# Single replacements in a minibinder against a tRNA methyltransferase

The target was tRNA (cytidine(34)-2'-O)-methyltransferase from Alphaproteobacteria, and the binder was a 67-residue design with three helices.

Target sequence: MNLAIFEPDIPQNTGAMIRICTCFNINLDIIHPASFAMTEKSMARVAMDYKEHINLNEFDNWEHYIKSRKGRKILLSTMGRTNHYDIKFKDSDNLIVGRESAGVPQYVHEQSDHVIRIPMNEKSRSLNVAVSSAIVISEAHRQLKLF

Starting binder: EPRLSEAQEYAVASYAFDAYEYPSPQARERFADAMRYFGVSEERSRRLLERWGPRYRRSLERARARD

Modelled complex:
Amino acid sequence: MNLAIFEPDIPQNTGAMIRICTCFNINLDIIHPASFAMTEKSMARVAMDYKEHINLNEFDNWEHYIKSRKGRKILLSTMGRTNHYDIKFKDSDNLIVGRESAGVPQYVHEQSDHVIRIPMNEKSRSLNVAVSSAIVISEAHRQLKLF
Amino acid sequence: EPRLSEAQEYAVASYAFDAYEYPSPQARERFADAMRYFGVSEERSRRLLERWGPRYRRSLERARARD
């Protein structure tokens, strides 16, 4: 299973997702452009000095990403109509999260195979994107018995 | 207290670990979001950290050694 961050805009949240992917043994894909520099030094700082050599994959843009990754594209979005626990996850799945401030453009929605949501009280604030990804990853690992 | 899967417990413990070992406003906010979503108290989160923290630390140490 892979996690992809579409055009990351908050380095601290990208760092948190690197740590979650490390701890759940998930590959991390970055779909550029990020709004901050993604150097080995800058990523070590936001990953809180856990690794100097973080193994992640970078893609120039959405088109490059979609051509390169063959598994299902599962977009996590507040606009999704399928609850995250109602999808049957596969080991080959690609979970996609959007920008913290702006989500994803419509063409990402349209080119995703599934769009899922985390059901919440309608008056609750949105969850941090890193926490949202961890919620879905933990459910996928529960289903796949990887934990 | 709500019933969590072990993977869900581990996710909560990971945010507790980050908030306590590497405190920052962002780490605290993520931990608060996780506690709110899963319906767990800080006290329960500390117990989850005790249970899962060693595994979380080992995973991070293995990742450091892969290169």

The site was largely helical. Target residues Ile20, Cys23, Phe24, Leu127, Val131, Ile135 and Phe147 formed a nonpolar surface, accompanied by the polar Arg19, Arg125 and Asn128.

All structures and changes in binding were computed, and none was measured. Each variant was compared with the baseline, the best design up to that point, which changed only where stated.

## Arginine 55 to glutamate

The predicted effect of replacing arginine 55 with glutamate was strongly negative. Arg55, in the binder's third helix, had rested against target Phe147, whereas the variant could not be placed reliably. A shorter, negative side chain probably suited the aromatic ring less well.

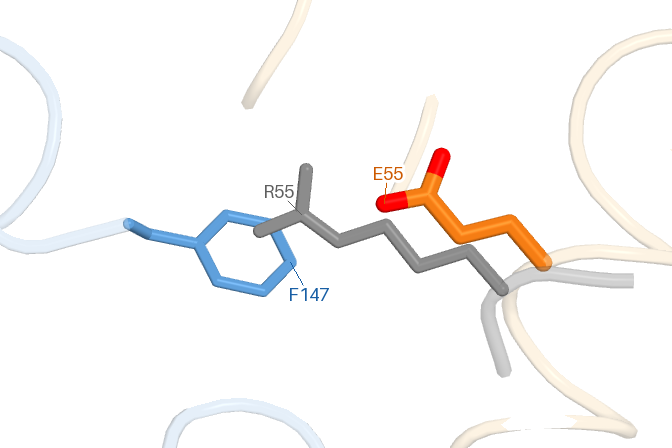
Arginine 55 to glutamate beside Phe147, with the old side chain gray, the new one orange and target residues blue. Only one of the repeated predictions is pictured each time, with dashes for its possible hydrogen bonds; some don't hold up in repeat predictions, and the text doesn't count them.

## Glutamate 6 to phenylalanine

With glutamate 6 changed to phenylalanine, the binder was predicted to bind worse. Glu6, in the first helix, had also touched target Phe147, but the variant's position was uncertain. A bulky ring may have been hard to accommodate there.

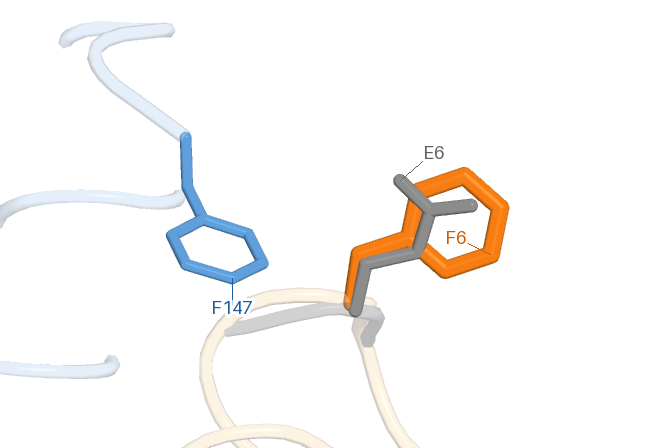
Glutamate 6 to phenylalanine beside target Phe147.

## Serine 14 to leucine

Replacing serine 14 with leucine produced tighter predicted binding. Ser14, in the first helix, had only grazed target Ile20, while leucine lay against both Ile20 and Cys23, probably filling a nonpolar gap. This variant became the baseline.

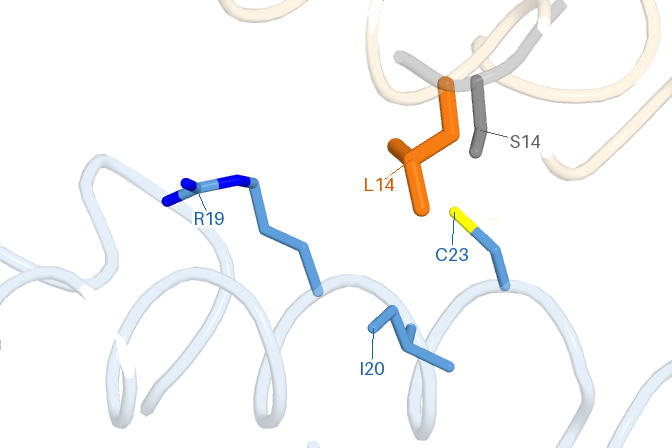
Serine 14 to leucine with target Arg19, Ile20 and Cys23.

## Alanine 34 to glutamine

Changing alanine 34 to glutamine gave a binder expected to be far looser than the baseline. Ala34, in the second helix, had lightly touched target Val131, and no dependable complex emerged with glutamine. The spot may have been too cramped for a long polar group.

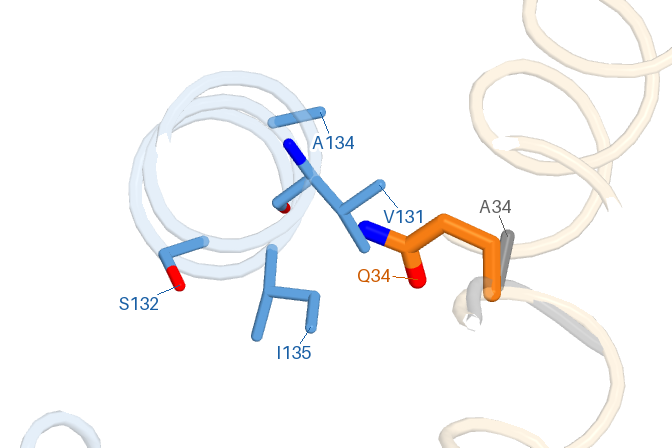
Alanine 34 to glutamine, overlaid on the earlier pose, near target Val131, Ala134 and Ile135.

## Phenylalanine 17 to isoleucine

The computed effect of replacing phenylalanine 17 with isoleucine was neutral. Neither side chain at this first-helix position touched the target consistently, which probably explained the tolerance. Binder Asp18 lost its packing against target Arg19 at no evident cost.

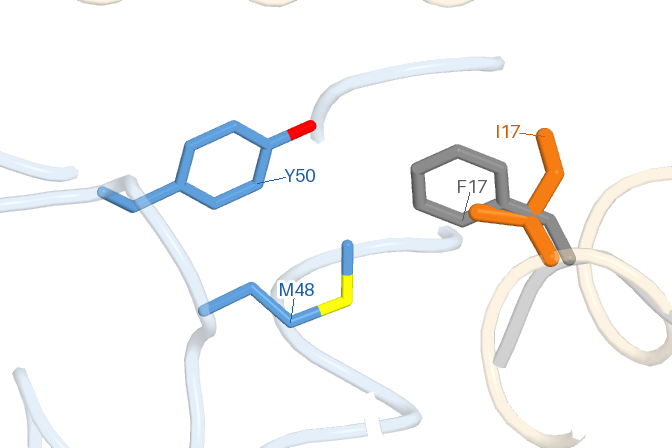
Phenylalanine 17 to isoleucine with target Met48 and Tyr50.

## Aspartate 33 to arginine

As for aspartate 33 to arginine, modelled binding ended up much worse. Asp33, in the second helix, had touched target Leu127 and Val131 and hydrogen-bonded to the Asn128 backbone. The variant found no well-defined placement, plausibly because arginine could not accept that bond and brought positive charge near target Arg125.

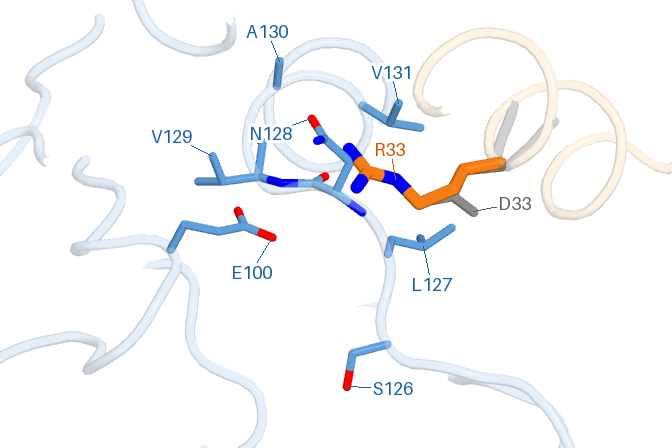
Aspartate 33 to arginine, overlaid on the earlier pose, near target Leu127, Asn128 and Val131.

## Tyrosine 56 to leucine

Replacing tyrosine 56 with leucine yielded stronger predicted binding. Both side chains met target Cys23 from the third helix. Binder Tyr10 gained a hydrogen bond to the Cys23 backbone and binder Leu60 reached target Thr22, while binder Tyr15 lost contact with target Ile20. The smaller leucine may have let the helices settle closer around Cys23. It was carried into the baseline.

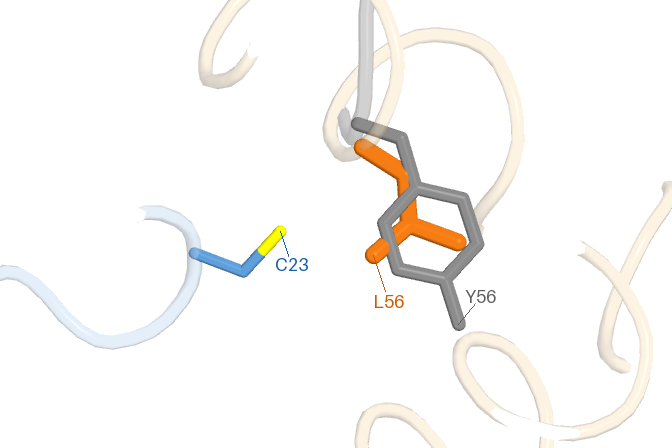
Tyrosine 56 to leucine beside target Cys23.

## Leucine 56 to proline

The variant with leucine 56 changed to proline was predicted to bind far more loosely than the baseline. Leucine had contacted target Cys23, but the proline variant's arrangement was unresolved. Lacking a backbone amide hydrogen, proline probably disrupted the third helix.

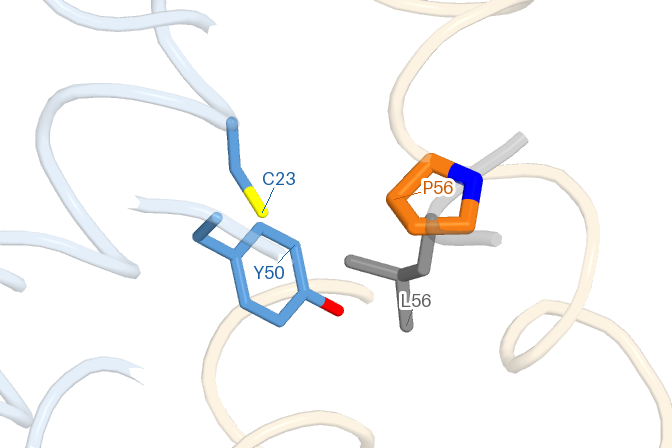
Leucine 56 to proline with target Cys23 and Tyr50.

## Tyrosine 37 to methionine

The modelled effect of replacing tyrosine 37 with methionine was negative. From the second helix, tyrosine had spanned target Ile118, Met120, Leu127 and Ile135; methionine retained only the last two. A narrow, flexible chain apparently covered this patch less well, and easing the like-charge pairing of binder Arg36 with target Arg125 did not compensate.

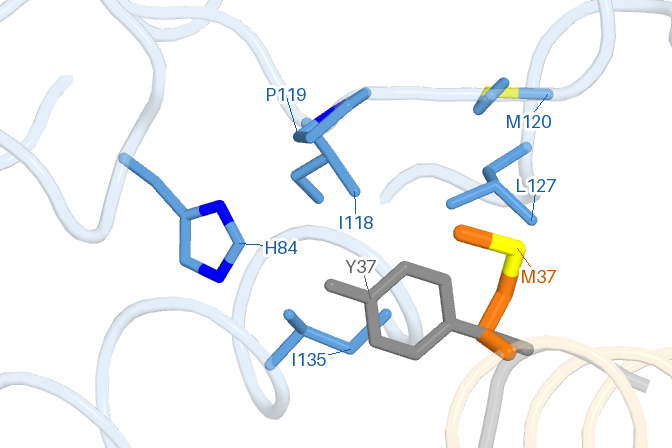
Tyrosine 37 to methionine among target Ile118, Met120, Leu127 and Ile135.

## Tyrosine 37 to phenylalanine

With tyrosine 37 changed to phenylalanine, the binder was expected to bind about as well as before. The ring kept target Ile118, Leu127 and Ile135 and lost only Met120, suggesting that it mattered more than the hydroxyl. The baseline retained tyrosine.

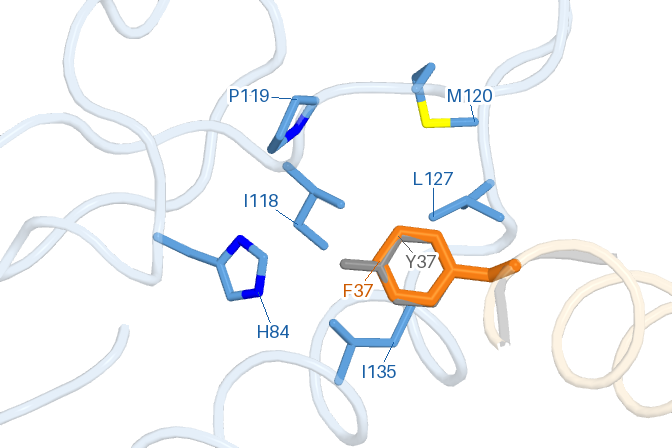
Tyrosine 37 to phenylalanine among target Ile118, Met120, Leu127 and Ile135.

## Tyrosine 15 to asparagine

Replacing tyrosine 15 with asparagine produced tighter computed binding. Tyr15, in the first helix, had hydrogen-bonded to the backbone of target Ala130 and Val131 and pressed against Val131 and Ala134; asparagine merely brushed the latter two. These losses did not explain the gain, but removing bulk may have improved the fit elsewhere. Binder Leu14 reached target Phe24, and binder Glu29 hydrogen-bonded to target Asn128, although it also approached the similarly charged Glu100. This variant became the baseline.

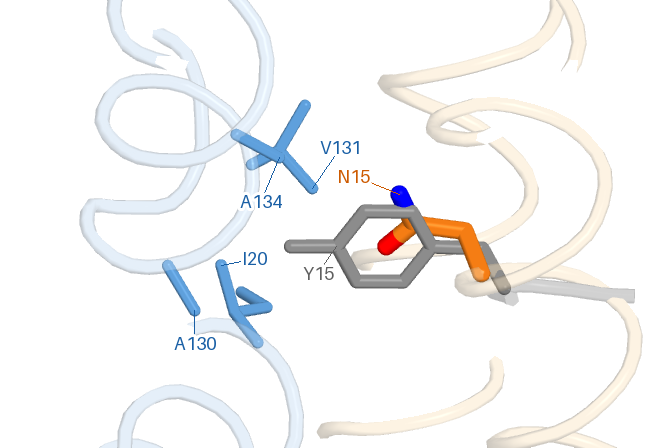
Tyrosine 15 to asparagine with target Ile20, Ala130, Val131 and Ala134.

## Glutamate 6 to aspartate

Changing glutamate 6 to aspartate left the binder predicted to be on par with the baseline. The shorter acid kept both the charge and the contact with target Phe147, so the exact length seemed unimportant.

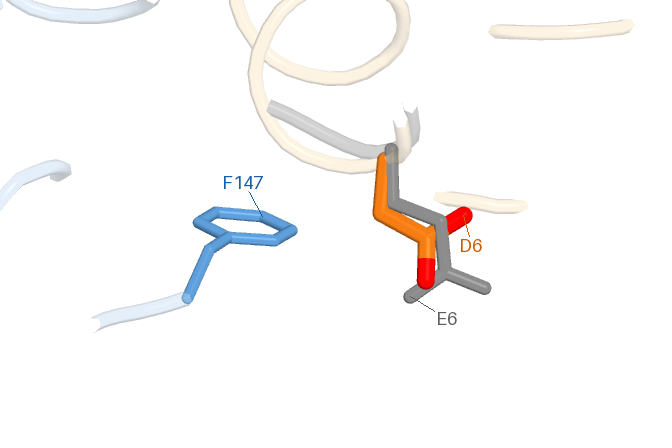
Glutamate 6 to aspartate beside target Phe147.

## Tyrosine 22 to aspartate

The predicted effect of replacing tyrosine 22 with aspartate was neutral. Tyr22, in a binder loop, had leaned on target Arg19; aspartate made no lasting contact, but binder Asp18 packed against Arg19 instead. Binder Glu29 and Arg30 lost hydrogen bonds to target Asn128 and Asn13, respectively, and Glu29 no longer sat close to target Glu100. These changes may have been minor or offsetting.

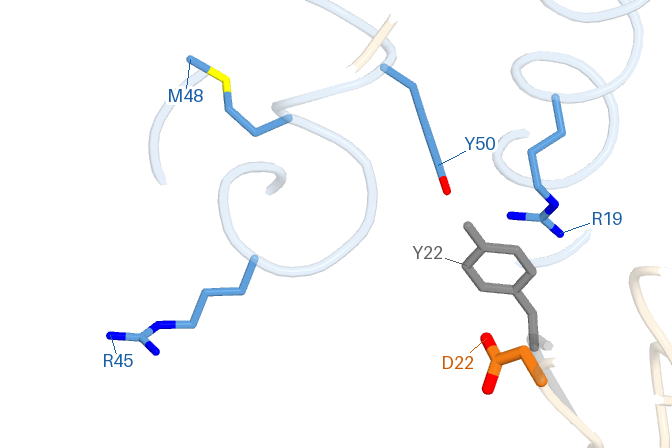
Tyrosine 22 to aspartate with target Arg19, Arg45, Met48 and Tyr50.

## Arginine 30 to valine

As for arginine 30 to valine, the binder was computed to bind far worse. Although near the positive target Arg19, this second-helix arginine had hydrogen-bonded to Asn13 and stretched across Ala16, Asn128 and Val131. The variant had no trustworthy placement, perhaps because valine lacked that reach and favors helices less.

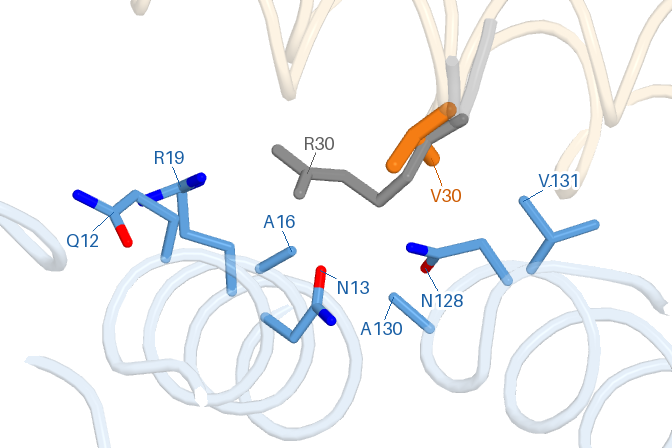
Arginine 30 to valine among target Asn13, Ala16, Arg19, Asn128 and Val131.

## Phenylalanine 38 to isoleucine

Replacing phenylalanine 38 with isoleucine produced much weaker predicted binding. Phe38, in the second helix, had sat against target Ile135, and the variant's complex was poorly defined. Nonpolar character alone appeared insufficient without the ring's size or shape.

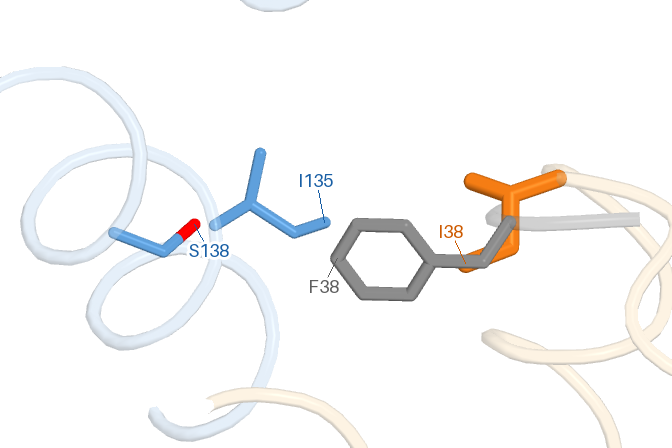
Phenylalanine 38 to isoleucine, overlaid on the earlier pose, near target Ile135 and Ser138.

## Aspartate 33 to histidine

Changing aspartate 33 to histidine gave a binder expected to be far looser than the baseline. Histidine still touched target Leu127 and Val131 but lost the Arg125 salt bridge and the Asn128 backbone hydrogen bond. Binder Glu29 and Arg36 also lost hydrogen bonds to Asn128 and the Arg125 backbone, respectively, while Glu29 was no longer close to target Glu100. Together with the arginine result, this suggested that a compact acid anchored the polar network.

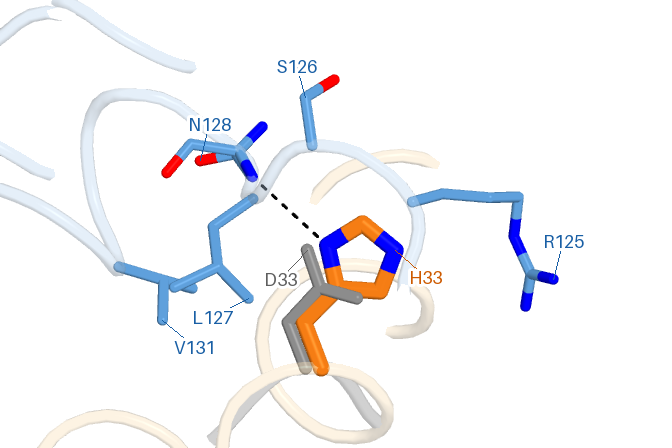
Aspartate 33 to histidine with target Arg125, Leu127, Asn128 and Val131.

## Phenylalanine 38 to glutamate

The computed effect of replacing phenylalanine 38 with glutamate was strongly negative. The ring had covered target Ile135, whereas this variant could not be positioned with certainty. Like isoleucine, glutamate lacked the ring, and its charge probably suited the nonpolar surface poorly.

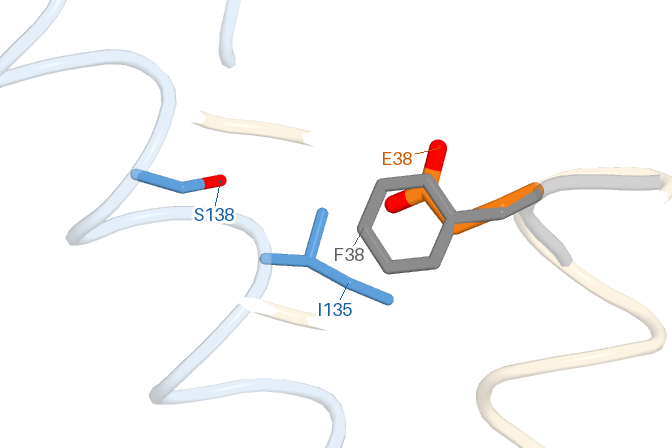
Phenylalanine 38 to glutamate, overlaid on the earlier pose, near target Ile135 and Ser138.

## Final design and what the target favored

The best design combined serine 14 to leucine, tyrosine 56 to leucine and tyrosine 15 to asparagine. It was predicted to bind far better than the starting binder, through a confidently modelled interface.

Final binder: EPRLSEAQEYAVALNAFDAYEYPSPQARERFADAMRYFGVSEERSRRLLERWGPRLRRSLERARARD

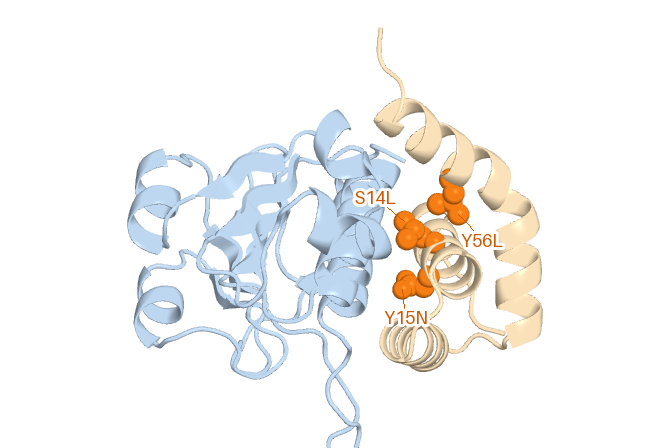
The final complex, with the target pale blue, the binder pale orange and side chains differing from the start as orange spheres.

The predictions favored leucine at binder position 14, against target Ile20, Cys23 and Phe24, and at 56, against Cys23. They favored aromatic rings at 37 and 38 near target Ile135, with tyrosine or phenylalanine serving at 37. Binder Asp33, engaging target Arg125 and Asn128, and the long Arg30 appeared to carry the polar side of the interface. Beside target Phe147, arginine was preferred at 55 and either acid at 6. Positions 17 and 22 tolerated the replacements tried.

The predictions argued against excess bulk at binder positions 6, 15 and 34, proline at 56, a negative charge at 55, a short side chain at 30, and giving up the acid at 33 or the rings at 37 and 38.